# Shaping a nanobody against a bacterial amidase

The target is an N-acetylmuramoyl-L-alanine amidase from Rhodospirillales, or possibly one domain of it. The site is mostly loops, mixing charged and hydrophobic side chains.

Target sequence: MQVKRNRLEGVPFDATPHVGGPITPRFIVMHYTAGGSALGSVRAIKDRGLSAHLFVERDGSIIQTVDFTTEAFHAGPSSWRGFNGLNGHSIGIEIANLGFLDKRAGDGWTRDGLGRVFTADQVVVARHRNGGPEMAWESYPEAQLRAVEAITLALRAAYPTIQEVVGHDDIAPRRKVDPGPAFPMRRFQSLGGAAGSGTLAERDLGQFEVVVRDELNLRGGPGPAFTVLAKLAPGTKLRVLREDGDWRLVDLQGDGVQDGFVHGAFLRRLGS

Starting nanobody: EVQLVESGGGLVQAGGSLRLSCVASGINVKYVNMAWYRQPPGNERDWVATINGAFIMYADSVKGRFTVSRDNAKNTLYLQMNSLEPEDTATYYCWDDDREIWGQGTLVTVSS

The predicted pose of the binder on its target:
């Protein structure tokens, strides 16, 4: 995947009139659409006078609507690393995803007017780091994540001015929650160079070590039916943020940000 | 065009309660990321609360005392304010975050 003349080569381009002036891309901002399909979201935000550079469907197909060095209207009021108004400094990627699912339907989750029920293997249960209640969040399919990963690598190669990959919920923490806790942001922050990293002082239950024969599943919620997000090797060190019955909410990187749930029987407390 | 009209402000004694309303037209409050802000006399606007569907966040200064809700049939956002203190004296604004539009504001005065 390559960038040519500020466009992804071989990707459909559906121009929007809702553009600003030239930009130097310094950030990639991840969004979810809060809608059903990427194509539907292209049309919906165009009708509202808004835009983004790229839209990525659940199957990994991509639509581009703005040249990468032209301002799109995706970030709104925002601030990051001393920059204000990140539309003028960033490339916006809209990822087809519903976000949070705020209603229960039997053992599953849904949203008003959706006409579909999501099961435990289709969601991540999390409290957003910016506040609010614990919710179920639609998970991102691997095909979609691979497409976003390829885009991120192509953009960083084409625009060496790109310093960092961030969420809308990083640059506008009081008003936005996308791409949300189901999005594996750390996977994208290390791509193509040194991502911005920060270690925060812990407020947790201490340091533990994974004690298993082979691998321990890291899950999107407190139970064996929740999606496996990653597999942890024996001896992996982590911090426990809280207990939820037999399950432990863990932080793998010590930055105070939850990574998922593991069964507590496979953890051993280390000396702090 | 989008319009936001706040009402329900007034004078209230400390410890009292008020409910503010924000009636919207040109949008559907069910699907819009919205917020309450307040501007104390002679000060900048401060964030109070955000509502996006069932997802709700509060400023620490109002948590436990203020509640955001909506009535989708009336296309109205509410702010229920309990245990009011003189520090809550401000003009309260409704904000459409998706379109960056303010309402006109409604004045709340809390007397000691």
């Amino acid at each position: 995947m390559q960038v040519k003349r500020n466009r992804l080569e071989g990707v459909p381009f559906d121009a929007t009139p809702h553009v600003g002036g030239p930009i130097t891309p310094r950030f990639i901002v991840m969004h979810y659409t809060a809608g059903g399909s990427a194509l539907g979201s292209v049309r919906a935000i165009k009708d509202r006078g808004l835009s983004a550079h790229l839209f990525v469907e659940r199957d990994g197909s991509i639509i581009q609507t703005v040249d990468f060095t032209t301002e799109a209207f995706h970030a709104g009021p925002s601030s990051w690393r001393g920059f204000n108004g990140l539309n003028g400094h960033s490339i916006g990627i809209e990822i087809a995803n519903l976000g949070f699912l705020d209603k229960r339907a039997g053992d599953g989750w849904t949203r008003d007017g959706l006409g579909r029920v999501f099961t435990a293997d289709q969601v991540v249960v999390a409290r957003h780091r910016n506040g609010g209640p614990e919710m179920a969040w639609e998970s991102y399919p691997e095909a979609q994540l691979r497409a976003v990963e390829a885009i991120t690598l192509a953009l960083r190669a084409a625009y060496p001015t790109i310093q960092e990959v961030v969420g809308h919920d990083d640059i506008a923490p009081r008003r936005k929650v996308d791409p949300g806790p189901a999005f594996p942001m750390r996977r994208f922050q290390s791509l193509g160079g040194a991502a911005g990293s920060g270690t925060l002082a812990e407020r947790d239950l201490g340091q533990f070590e994974v004690v298993v024969r082979d691998e321990l599943n890291l899950r999107g919620g407190p139970g064996p039916a929740f999606t496996v997000l990653a597999k942890l090797a024996p001896g992996t060190k982590l911090r426990v943020l809280r207990e939820d019955g037999d399950w432990r909410l863990v932080d793998l990187q010590g930055d105070g940000v939850q990574d998922g749930f593991v069964h507590g029987a496979f953890l051993r407390r280390l000396g702090s | 065009e989008v319009q936001l009209v706040e009402s329900g402000g007034g004078l209230v004694q400390a410890g009292g309660s008020l409910r503010l309303s924000c009636v919207a037209s040109g949008i559907n409050v069910k699907y819009v990321n919205m917020a309450w802000y307040r501007q104390p006399p002679g000060n900048e606007r401060d964030w109070v609360a955000t509502i996006n569907g069932a997802f709700i966040m509060y400023a620490d200064s109002v948590k436990g005392r203020f509640t955001v809700s909506r009535d989708n049939a009336k296309n109205t956002l509410y702010l229920q304010m309990n245990s009011l203190e003189p520090e809550d004296t401000a003009t309260y604004y409704c904000w459409d975050d998706d379109r960056e539009i303010w309402g006109q504001g409604t004045l709340v005065t809390v007397s000691s």

Every structure and effect on binding here is a computed estimate, and none has been measured. Numbering is sequential along each chain. Replacements are always in the binder, and each trial is compared with the parent, the best design so far.

## CDR2 and CDR3 contacts

Does T50→I + E100→P favour or disfavour binding? Binder T50 hydrogen-bonds to the backbone of target R174, while binder E100 grazes target G76 and P77.

The pair is predicted to disfavour binding strongly, and is dropped. No reliable pose emerges, so contacts cannot explain the result.

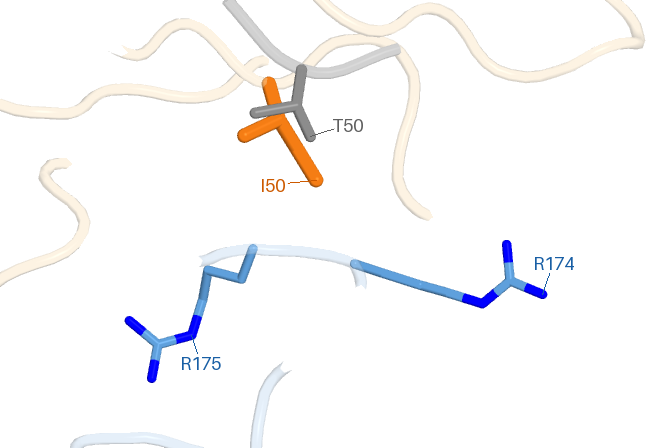
T50→I beside target R174 and R175, with the old side chain gray, the new one orange and target residues blue. The close-ups each come from a single predicted structure, whose polar contacts are dashed; the text goes by what most predictions agree on, which may be fewer bonds.

Is T50→V alone, at that same hydrogen bond to target R174, good or bad for binding?

Bad, by prediction, so the parent stays. Valine only brushes target R174 and R175, and binder K30 and F55 each lose some packing. Since valine resembles threonine in shape, the missing hydroxyl is the likely cause.

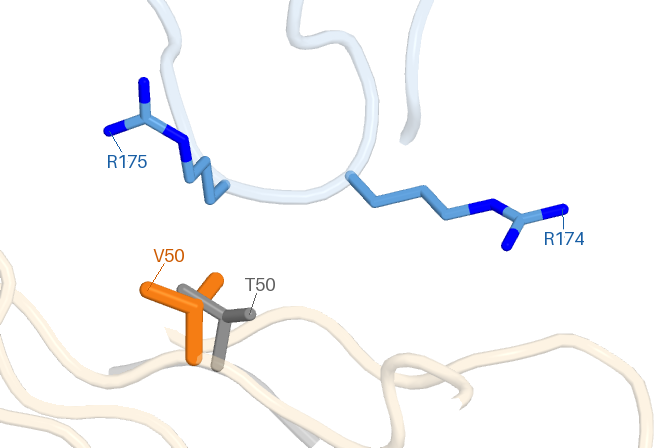
T50→V beside target R174 and R175.

Is there any binding benefit from D98→S? This CDR3 aspartate lightly touches target L50 and K176.

No benefit and no harm are predicted, and D98 stays. Serine skims target R48 and L50, while binder R99 gains a hydrogen bond to the backbone of target D47. The aspartate probably contributes little in this parent.

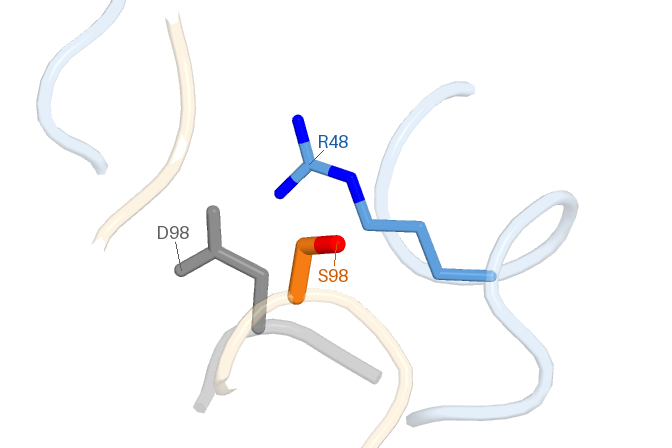
D98→S near target R48, with the old binder laid onto the new pose.

Would N52→G + G53→L tighten or loosen the grip? In CDR2, N52 rests against target F100, and G53 just reaches target D102.

They loosen the predicted grip greatly and are discarded. The binder cannot be placed with confidence; lost asparagine packing and crowding by leucine are both only guesses.

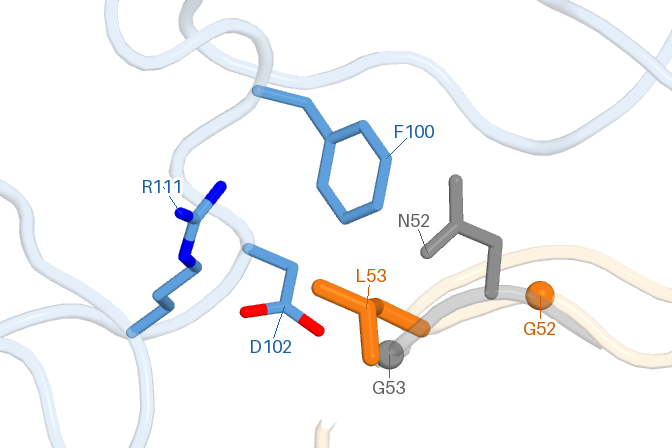
N52→G + G53→L near target F100, D102 and R111.

Suppose F55→I + E100→Q were present: would this be a poorer binder? Binder F55 lies against target F100, H128, G131, G132, P133, M135 and V177, while binder E100 grazes target G76 and P77.

No, a better one is predicted, and it becomes the parent. I55 nestles against target G131, M135, W137 and V177, and Q100 brushes target L50. Binder Y31 gains hydrogen bonds to target D102 and the D112 backbone, plus packing against target R111. The smaller hydrophobic side chain may let CDR1 settle closer, though neither replacement is tested alone.

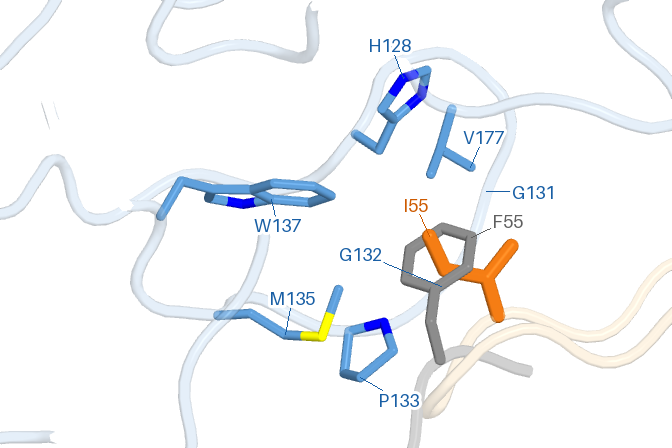
F55→I among target H128, G131, G132, P133, M135, W137 and V177.

## The charged contacts of CDR1 and CDR3

Does K30→G + R99→N favour or disfavour binding? Binder K30 forms salt bridges with target D102 and D112, while binder R99 presses against the like-charged target R48.

It does neither in the prediction, and the parent stays. G30 has no lasting contact, and N99 scarcely meets target R48. Binder Y31 loses its hydrogen bond to target D102, while the backbone of binder A54 gains one. Relief from repulsion may offset the lost salt bridges.

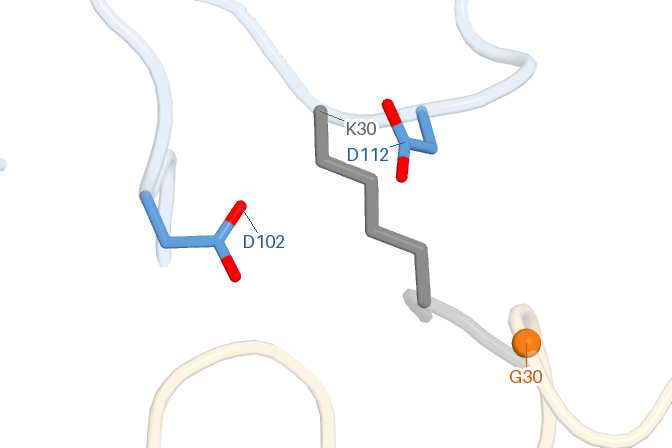
K30→G beside target D102 and D112.

Is R99→K + Q100→K good or bad for binding? Binder R99 leans on target R48, and Q100 brushes target L50.

Bad, as modelled, so neither is kept. K99 remains against target R48, and K100 meets target L50 while approaching target R175. Extra positive charge beside these arginines probably outweighs the added packing.

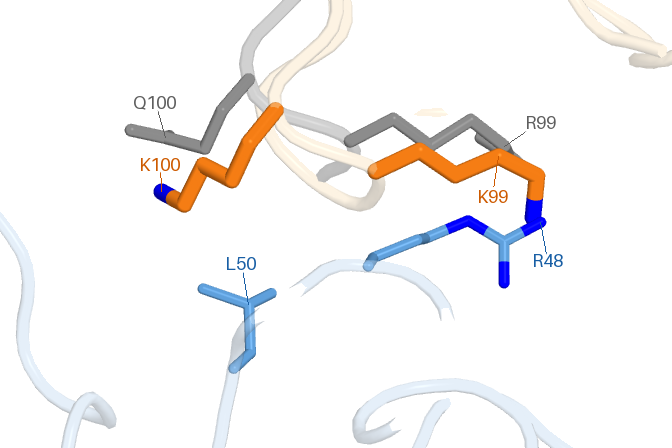
R99→K + Q100→K near target R48 and L50.

Is there any binding benefit from R99→H alone, replacing the arginine that lies against target R48?

Yes, a predicted benefit, and H99 joins the parent. Histidine keeps the packing and hydrogen-bonds to target R48, as the backbone of binder D98 now does too. Being mostly uncharged, it probably eases repulsion while offering a hydrogen-bond acceptor.

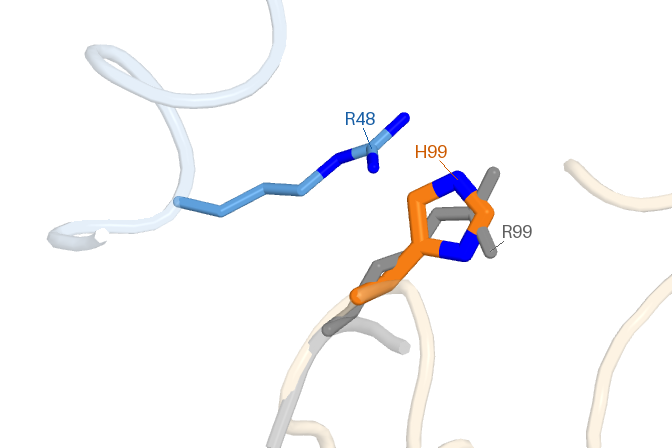
R99→H beside target R48.

Would K30→I + G53→T tighten or loosen the grip? Binder K30 pairs with target D102 and D112, and G53 now grazes target F100.

A far looser grip is predicted, and the parent stays. There is no trustworthy pose to explain why. Both trials that replace G53 end this way, hinting that the loop needs glycine's small size or flexibility, but neither isolates it.

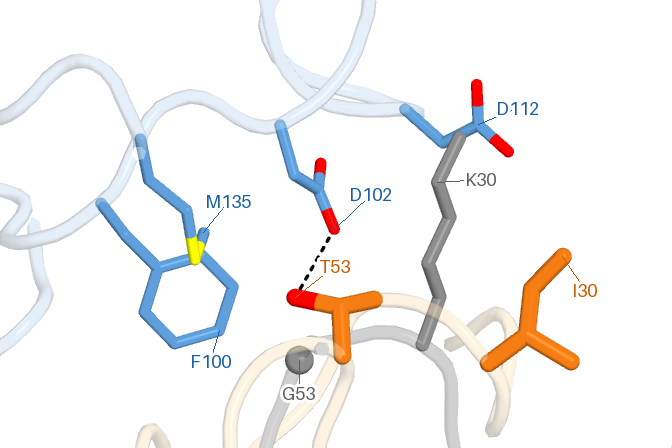
K30→I + G53→T near target F100, D102, D112 and M135.

Suppose K30→R + D98→Q were present: would binding be poorer? Binder K30 bridges target D102 and D112; binder D98 has a salt bridge to target K176 and a hydrogen bond from its backbone to target R48.

Yes, far poorer by prediction, so both are dropped. R30 pairs only with target D112, Q98 merely rests on target R48, and binder H99 loses its hydrogen bond. Weaker charge pairing in either loop could be responsible.

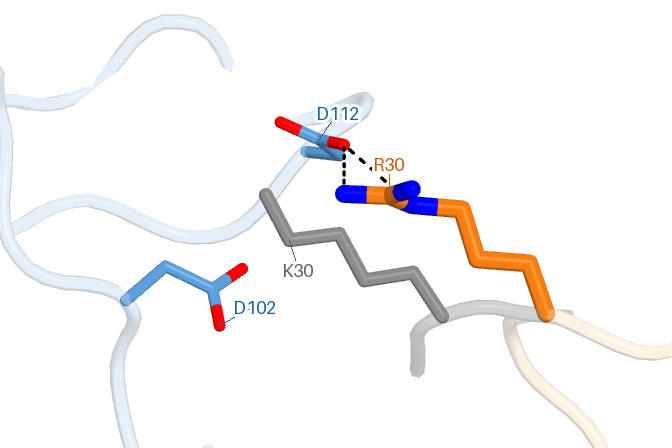
K30→R beside target D102 and D112.

## Across CDR1 and CDR2

Does V29→I + M57→H favour or disfavour binding? Binder V29 has no persistent target contact, while M57 lies along target R174.

It favours predicted binding, and both replacements are carried forward. I29 still makes no steady contact, whereas H57 keeps the packing and adds a hydrogen bond to the backbone of target N130. Binder T50 trades its hydrogen bond for packing against target R175, and binder N52 shifts from target F100 to V177. The histidine's bond is a plausible cause, though I29 could help indirectly.

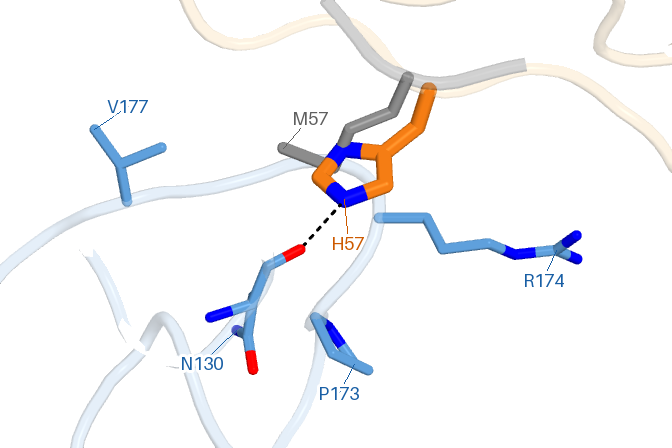
M57→H among target N130, P173, R174 and V177.

Is K30→F + Y58→E good or bad for binding? Binder K30 holds target D102 and D112, while Y58 skims target R174.

Very bad, as computed, and the parent stays. F30 lies against target F100 and D102 without salt bridges, E58 still only skims target R174, and binder Y31 loses a hydrogen bond to target D112. Lost polar contacts may be the cost, although E58 could share the blame.

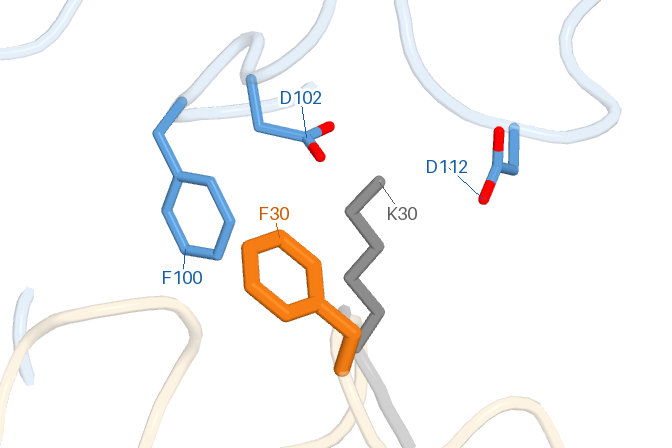
K30→F near target F100, D102 and D112.

Is there any binding benefit from Y31→I? This CDR1 tyrosine hydrogen-bonds to target D102 and D112, and packs against both and target R111.

None: it is a large predicted liability, and Y31 stays. I31 keeps only target R111, through packing and a hydrogen bond from its own backbone. Its side chain cannot hydrogen-bond to the aspartates, which likely explains the loss.

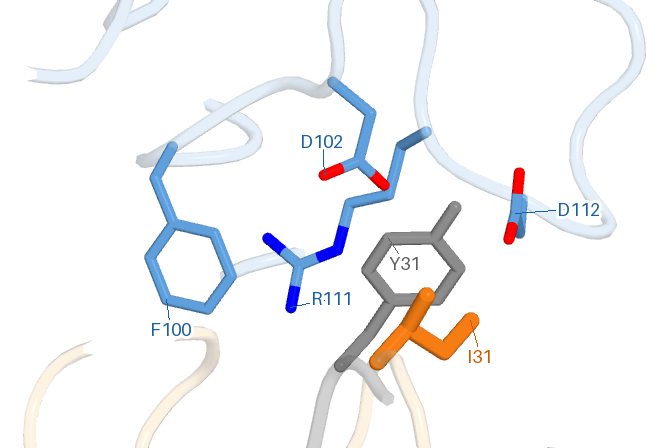
Y31→I among target F100, D102, R111 and D112.

Would N28→Q + I55→L tighten or loosen the grip? Binder N28 just reaches target D112, and I55 now sits against target H128, M135, W137 and V177.

They loosen the modelled grip sharply, and neither is kept. Q28 bonds to the backbone of target D112, but binder Y31 loses a hydrogen bond to that residue. L55 meets only target N130 and V177. Leucine's different branching may fit the hydrophobic patch poorly, or Q28 may disturb Y31.

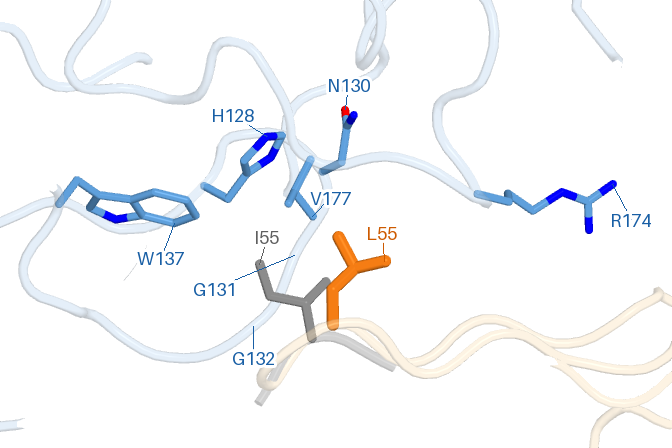
I55→L among target H128, N130, G131, G132, W137, R174 and V177.

Suppose Y31→M replaced the tyrosine that engages target D102, R111 and D112: would this be a poorer binder?

Yes, a much poorer one is expected, so the parent stays. M31 lies against target F100, R111 and D112 but makes no hydrogen bonds to them. As with isoleucine, hydrophobic contact seems unable to substitute for tyrosine's ring and hydroxyl.

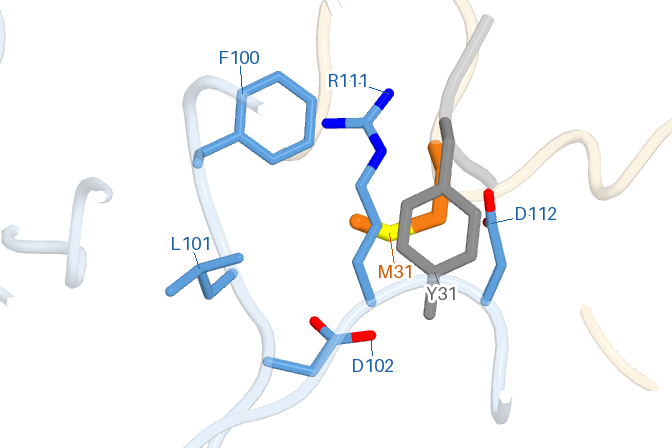
Y31→M among target F100, L101, D102, R111 and D112.

## The whole interface

The best design carries V29→I + F55→I + M57→H + R99→H + E100→Q. It is predicted to bind far better than the start, with a confidently modelled interface.

Final nanobody: EVQLVESGGGLVQAGGSLRLSCVASGINIKYVNMAWYRQPPGNERDWVATINGAIIHYADSVKGRFTVSRDNAKNTLYLQMNSLEPEDTATYYCWDDDHQIWGQGTLVTVSS

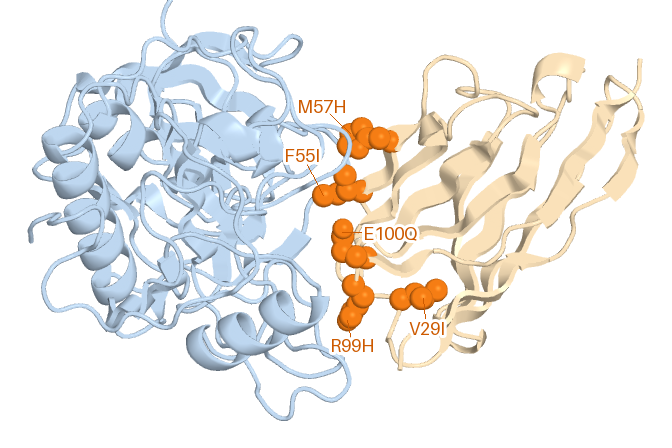
The final complex, with the target pale blue, the binder pale orange and side chains that differ from the start as orange spheres.

In CDR1, the predictions favour tyrosine at 31, hydrogen-bonding to target D102 and D112. Lysine at 30 complements those acids, although glycine is tolerated alongside R99→N.

In CDR2, they favour threonine over valine at 50. Paired replacements also support isoleucine at 55, against target M135, W137 and V177, and histidine at 57, bonding to the backbone of target N130.

In CDR3, they favour acidic or neutral polar partners for the target's basic residues: histidine at 99 for target R48, and aspartate at 97 for target R175 and K176. Binder D97 is never varied, nor are N33 and W47, which contact target R175 and R174 respectively.

The predictions argue against aliphatic side chains at 31 and, less certainly, against extra positive charge at 100 or anything larger than glycine at 53.